Substitutions in a minibinder against acylphosphatase

The starting design was a 91-residue minibinder, modelled with its second and third helices against a helix of acylphosphatase and the loops and strands nearby. No binding was measured here, and every structure and effect is a prediction.

Target sequence: MSEEETHTRLTAWVRGRVQGVGFRWWTRSRALELGLVGSASNLADGRVEVIAEGSHDHCQRLLAALRSGESPGSVEHVAERWSDPKGGLSGFVER

Starting design: MLSEEDKKTLEKLRAQLDKLKEDKDFMEEELEKRKNGEDKELYEFLKKVTKRYASLYKRLKEAIAKNDAKRAKIFYMGLLKGKKIFEDAIQ

A model of the two together, with the target as the first chain:
């Protein structure tokens, strides 16, 4: 029995031309297909903060998608942090 | 298992499928018009939005077929926003 295969939390900070260009909409669409909960939020410094909780594999697929060049806008850099899930999230929202 | 509210939601969403298909076709046609145009960056942007829209349309149909009203409504709202993003870009 492997309880270590459970949920994780990805926090990603996306820099580039990523605000006002459909990036959060695209990110949410991809996250919902992967069954992830969380958010994509515009930050005051021009970055987008992506929080996703779910299986590690699905979070890694979202991270890869953020780096893939397939999103609208222009992604220059994605910083990533992994942590234990905090819970209390419902759906995947744009903020 | 399937509530009356869910049945009503699914019926309304099913009725929207033809219009959403027309919007998808419009986006694909507008994209094709710009394939060899001057604004390569706009073309690539519209291509990415159109591809995501087509995926969402497929997911909506799948959710309706599974009687998953909650996910169907979520995908439907994503399609409406995707259409607006596309239209704003070509105005």
């Amino acid at each position: 029995m492997s309880e270590e295969e459970t949920h994780t939390r990805l926090t990603a900070w996306v820099r580039g031309r990523v605000q006002g260009v459909g990036f959060r909409w695209w990110t949410r669409s991809r996250a919902l297909e992967l069954g992830l909960v969380g958010s994509a939020s515009n930050l005051a410094d021009g970055r987008v903060e992506v929080i996703a909780e779910g299986s590690h594999d699905h979070c890694q697929r979202l991270l890869a998608a953020l780096r893939s060049g397939e999103s609208p806008g222009s992604v220059e850099h994605v910083a990533e942090r992994w942590s234990d899930p905090k819970g209390g999230l419902s759906g995947f929202v744009e903020r | 298992m399937l509530s009356e509210e869910d049945k009503k939601t699914l019926e309304k969403l099913r009725a929207q499928l033809d219009k959403l298909k027309e919007d998808k076709d419009f986006m694909e046609e507008e994209l094709e018009k710009r394939k060899n145009g001057e604004d390569k960056e706009l073309y690539e942007f519209l291509k990415k939005v159109t591809k995501r829209y087509a995926s969402l349309y497929k997911r909506l149909k799948e959710a309706i077929a599974k009687n998953d009203a909650k996910r169907a409504k979520i995908f439907y709202m994503g399609l409406l926003k995707g259409k607006k993003i596309f239209e704003d870009a070509i105005q």

Target Trp25 lay among binder Val49, Arg52 and Leu56 of helix 2 and Gly78, Lys81 and Ile85 of helix 3. Salt bridges joined binder Glu41 to target Arg17, binder Arg52 and Arg59 to target Glu33, and binder Lys81 to target Glu94. Binder Phe45 and Lys48 met the target loop from Gly69 to Pro72, while binder Arg71 and Ile74 met target Leu32. Each round made one substitution in the best design so far and was judged against it.

In round 1, Lys47Arg greatly strengthened predicted binding to the target. Neither side chain at this helix 2 position made a steady target contact, so the contacts did not explain the gain. Arg47 was carried forward.

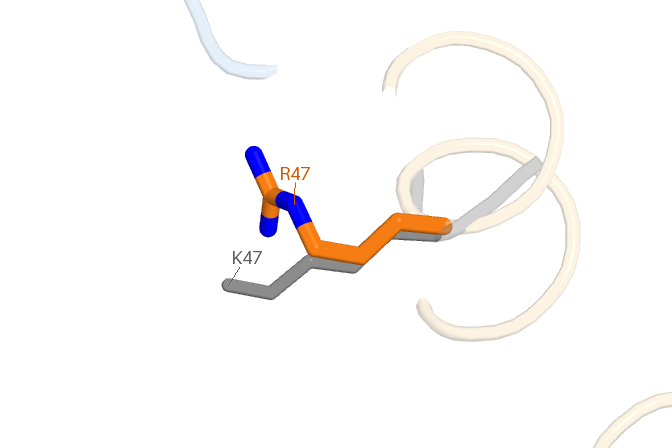
Lys47Arg, with no target residue near enough to draw; close-ups show the old side chain in gray, the new one in orange and target residues in blue. In every panel, a dashed line is a polar contact in that particular model; the text follows the consensus of the predictions, so the two can differ.

Round 2 gave mutant Lys81Ile; predicted binding was sharply diminished. Lys81 on helix 3 had rested against target Trp25 and paired with target Glu94, and the variant could not be placed reliably on the target. Isoleucine has neither lysine's reach nor its charge, which may have been the cost. Lys81 stayed.

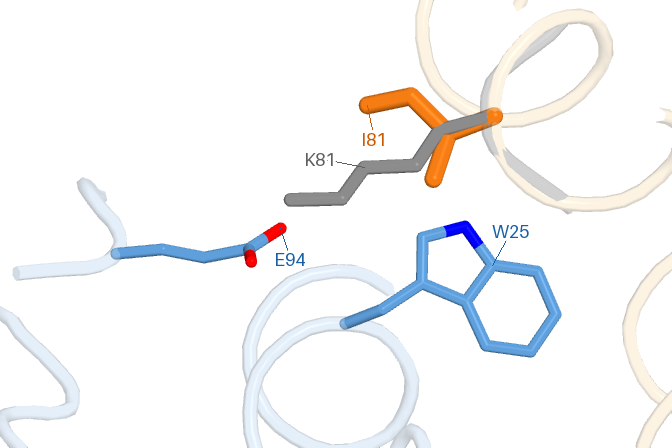
Lys81Ile laid onto the earlier design's pose, with target Trp25 and Glu94.

Under Gly82Glu, in round 3, computed binding was far worse. Gly82 on helix 3 had only grazed target Trp25, and with glutamate no dependable binding mode emerged. There was probably too little room for a long side chain, and glycine was retained.

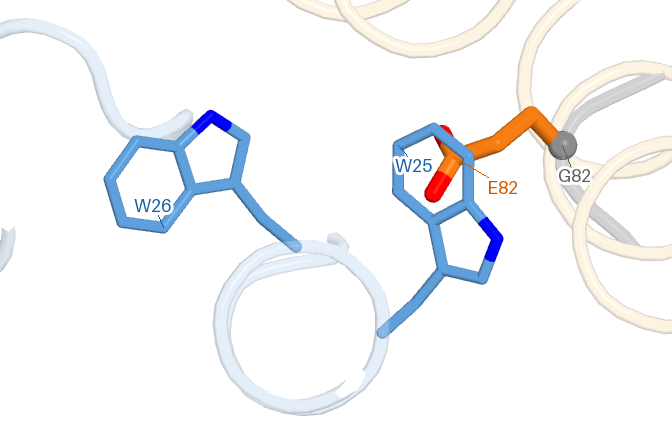
Gly82Glu laid onto the earlier design's pose, with target Trp25 and Trp26.

In round 4, Arg71Gly greatly weakened predicted binding. Arg71 on helix 3 had hydrogen-bonded to the backbone of target Leu32, and without it the binder's placement became uncertain. Glycine cannot supply that side-chain bond and may also have loosened the helix. Arg71 was kept.

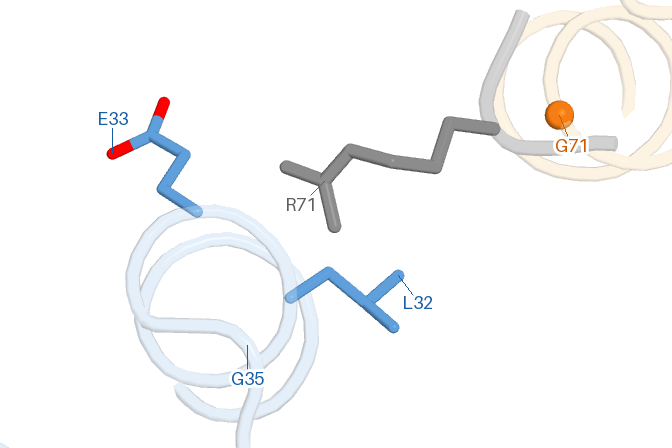
Arg71Gly with target Leu32, Glu33 and Gly35.

Round 5 gave mutant Tyr53Phe; modelled binding was roughly preserved. Either ring on helix 2 only brushed target Trp25, and binder Arg52 picked up a contact with target Arg30. The hydroxyl seemed to matter little, and the best design so far kept Tyr53.

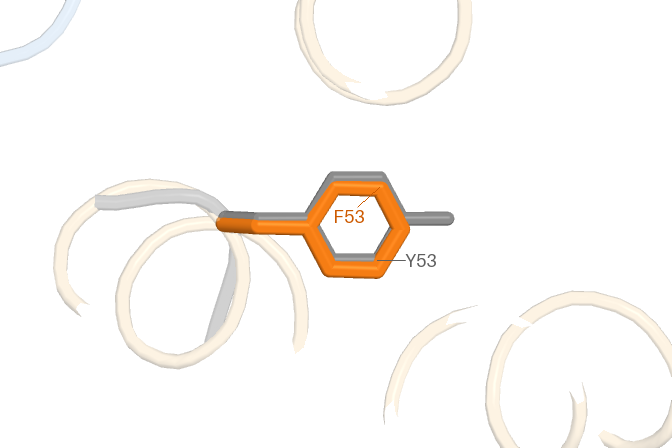
Tyr53Phe, with no target residue near enough to draw.

Under Gly82Leu, in round 6, predicted binding was far worse. Glycine's light touch on target Trp25 again gave way to a complex that could not be modelled with confidence. A charged and a nonpolar replacement had now fared alike, pointing to size as the likely problem. Gly82 stayed.

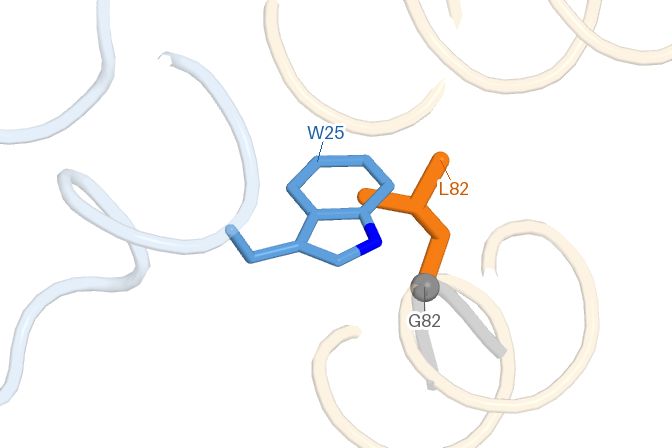
Gly82Leu laid onto the earlier design's pose, with target Trp25.

In round 7, Gly78Ala greatly strengthened computed binding. This helix 3 position kept its backbone hydrogen bond to target Trp25, while binder Arg52 traded packing against target Ser29 for target Arg30. Alanine favors a helix more than glycine does and may have steadied the backbone making that bond, though the contacts alone did not establish this. Ala78 was carried forward with Arg47.

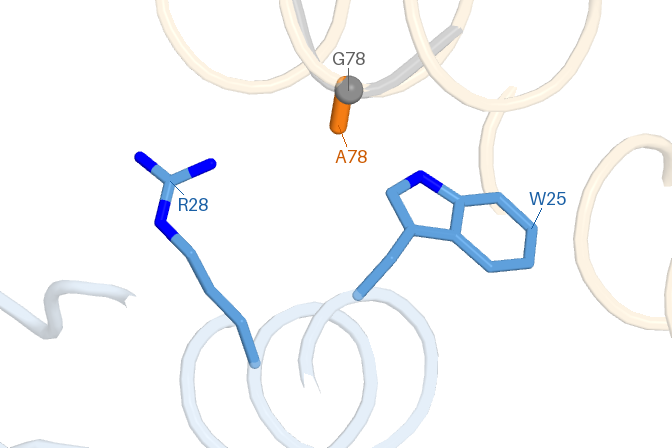
Gly78Ala with target Trp25 and Arg28.

Round 8 gave mutant Lys48Ser; predicted binding was diminished. From helix 2, Lys48 had hydrogen-bonded to the backbone of target Gly69 and Ser71 and lain along Glu70 and Ser71. Serine instead bonded to the backbone of target Glu70 and touched Pro72, apparently a poorer hold on the loop. Lys48 was retained.

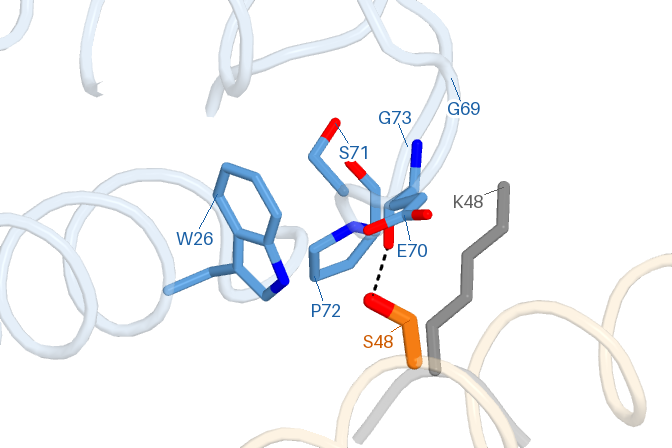
Lys48Ser with target Trp26 and the loop from Gly69 to Gly73.

Under Ala78Tyr, in round 9, modelled binding was far worse. Tyrosine kept the backbone bond, pressed against target Trp25 and Arg28, and hydrogen-bonded to the latter. These added contacts did not explain the loss, although so large a ring may have strained a closely fitting site. Ala78 stayed.

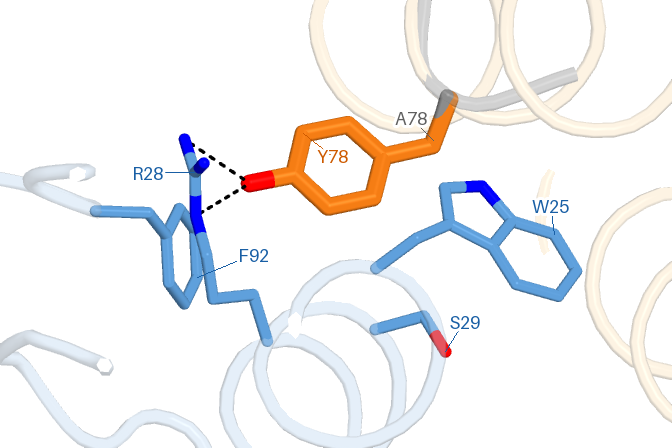
Ala78Tyr with target Trp25, Arg28, Ser29 and Phe92.

In round 10, Lys81Leu greatly weakened predicted binding. Leucine still lay against target Trp25, but the salt bridge to target Glu94 was gone. Together with Lys81Ile, this suggested that nonpolar contact was not enough here and that the charge mattered. Lys81 was kept.

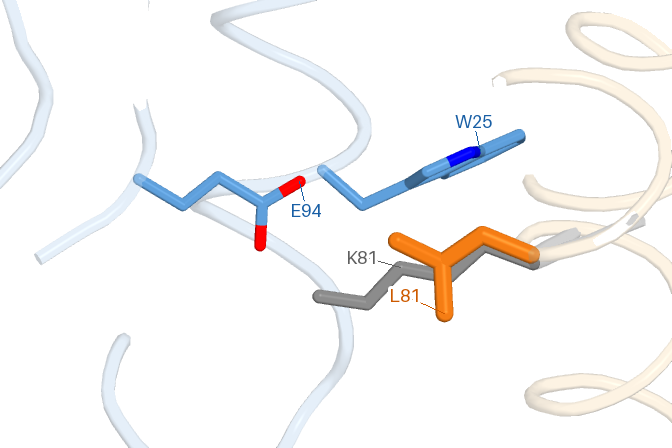
Lys81Leu with target Trp25 and Glu94.

Round 11 gave mutant Ser55Glu; computed binding was roughly preserved. Ser55 on helix 2 had hydrogen-bonded to target Glu33, whereas glutamate found no lasting partner. Meanwhile binder Lys48 gained contact with target Pro72, and binder Arg52 packed against target Ser29 and bonded to its backbone. Either the serine's bond was worth little or these shifts offset its loss. Ser55 stayed.

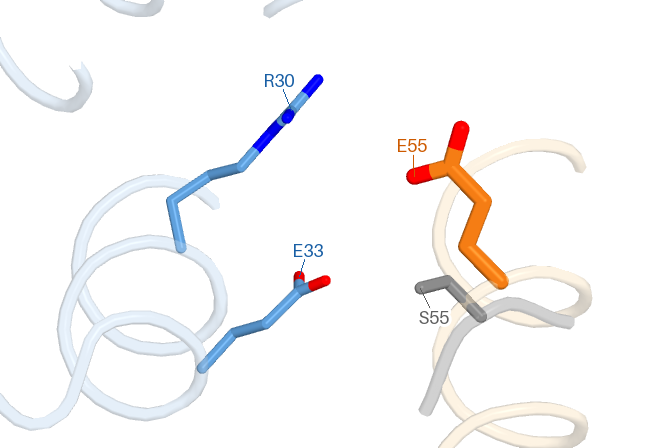
Ser55Glu with target Arg30 and Glu33.

Under Arg52Tyr, in round 12, predicted binding was far worse. Arg52 had stretched across target Trp25, Trp26 and the like-charged Arg30, with a hydrogen bond to target Ser29 and a salt bridge to target Glu33. The variant found no convincing position on the target, perhaps because a rigid ring could not follow the path of a flexible chain. It was not carried forward.

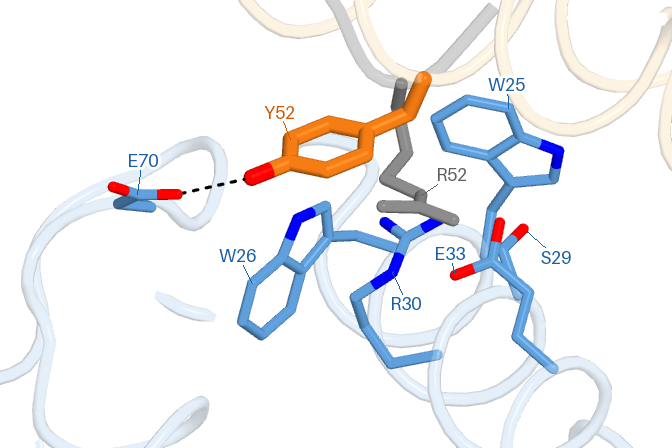
Arg52Tyr with target Trp25, Trp26, Ser29, Arg30, Glu33 and Glu70.

In round 13, Ile85Gln greatly weakened modelled binding. Ile85 on helix 3 had leaned on target Trp25, and with glutamine the arrangement of the complex was uncertain. A polar amide was probably a poor substitute for hydrocarbon against the indole ring. Ile85 was retained.

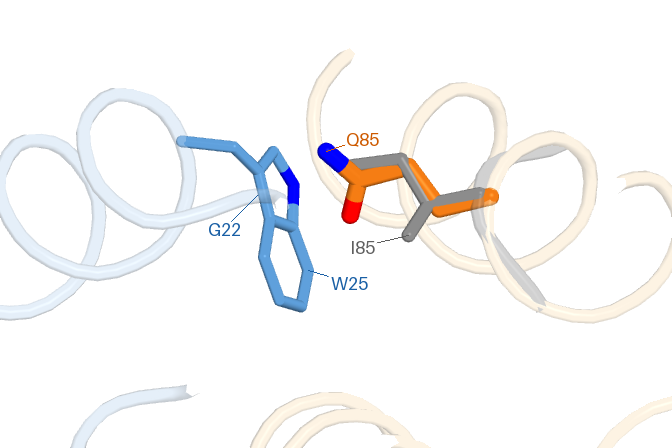
Ile85Gln laid onto the earlier design's pose, with target Gly22 and Trp25.

Round 14 gave mutant Arg52Met; predicted binding was enhanced. Methionine gave up arginine's hydrogen bond and salt bridge but fitted against target Trp25, Trp26, Ser29 and Arg30, and binder Phe75 gained contact with target Glu33. A flexible, uncharged chain plausibly kept the packing while removing repulsion from target Arg30. Met52 joined Arg47 and Ala78 in the best design so far.

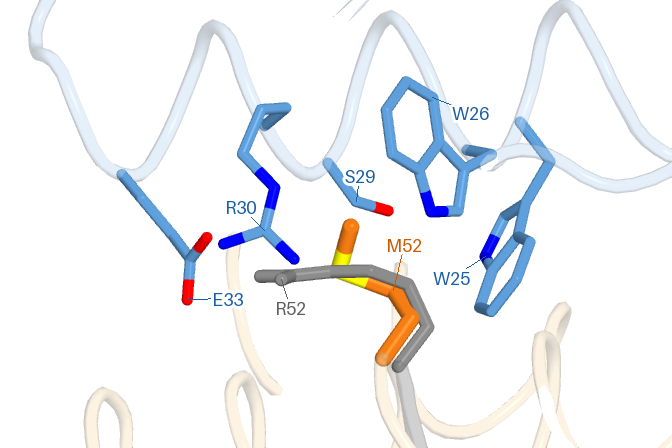
Arg52Met with target Trp25, Trp26, Ser29, Arg30 and Glu33.

Under Leu56Gln, in round 15, computed binding was far worse. Leu56 on helix 2 had sat against target Trp25 and Ser29. Glutamine still touched that serine and hydrogen-bonded to its backbone and to target Glu33, but it left the tryptophan, and binder Arg59 lost its salt bridge to Glu33. The new bonds apparently did not repay those losses, and Leu56 stayed.

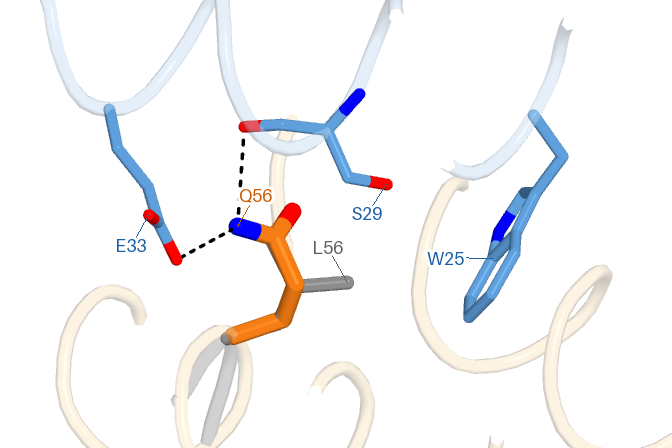
Leu56Gln with target Trp25, Ser29 and Glu33.

In round 16, Val49Ile left predicted binding essentially unchanged. Isoleucine on helix 2 kept valine's contact with target Trp25 and also reached target Pro72. The site seemed to accept the extra carbon without benefiting from it, and Val49 was kept.

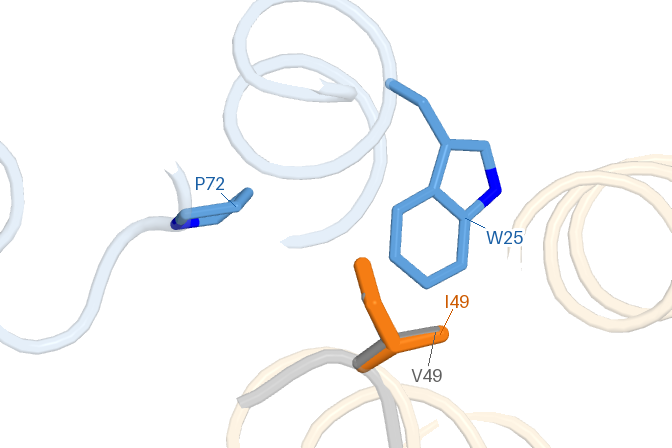
Val49Ile with target Trp25 and Pro72.

The best design overall carried Lys47Arg, Arg52Met and Gly78Ala. It ranked far above the start in predicted binding, and its interface was modelled with confidence.

Final design: MLSEEDKKTLEKLRAQLDKLKEDKDFMEEELEKRKNGEDKELYEFLRKVTKMYASLYKRLKEAIAKNDAKRAKIFYMALLKGKKIFEDAIQ

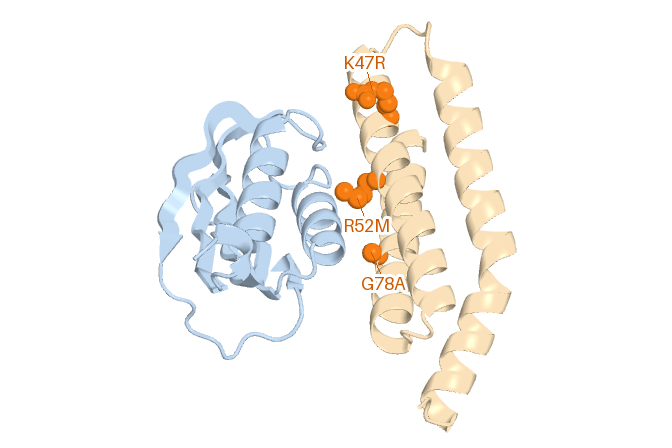
The final complex, with the target in pale blue, the binder in pale orange and the side chains that differ from the start as orange spheres.

The predictions favored a binder that surrounded target Trp25 with nonpolar side chains: valine or isoleucine at 49, flexible methionine at 52, leucine at 56 and isoleucine at 85. Close to that ring they favored small residues, alanine at 78 and glycine at 82. Around this core they preferred long, positive side chains, with binder Lys81 reaching target Glu94, binder Arg71 the backbone of target Leu32, and binder Lys48 the backbone of target Gly69 and Ser71. Arginine was also favored at binder position 47 for no evident reason, while 53 and 55 tolerated the one change tried at each. The predictions argued against bulk at 78 or 82, tyrosine at 52, glutamine at 56 or 85, nonpolar replacements at 81 and short residues at 48 or 71, even where a substitution brought new hydrogen bonds.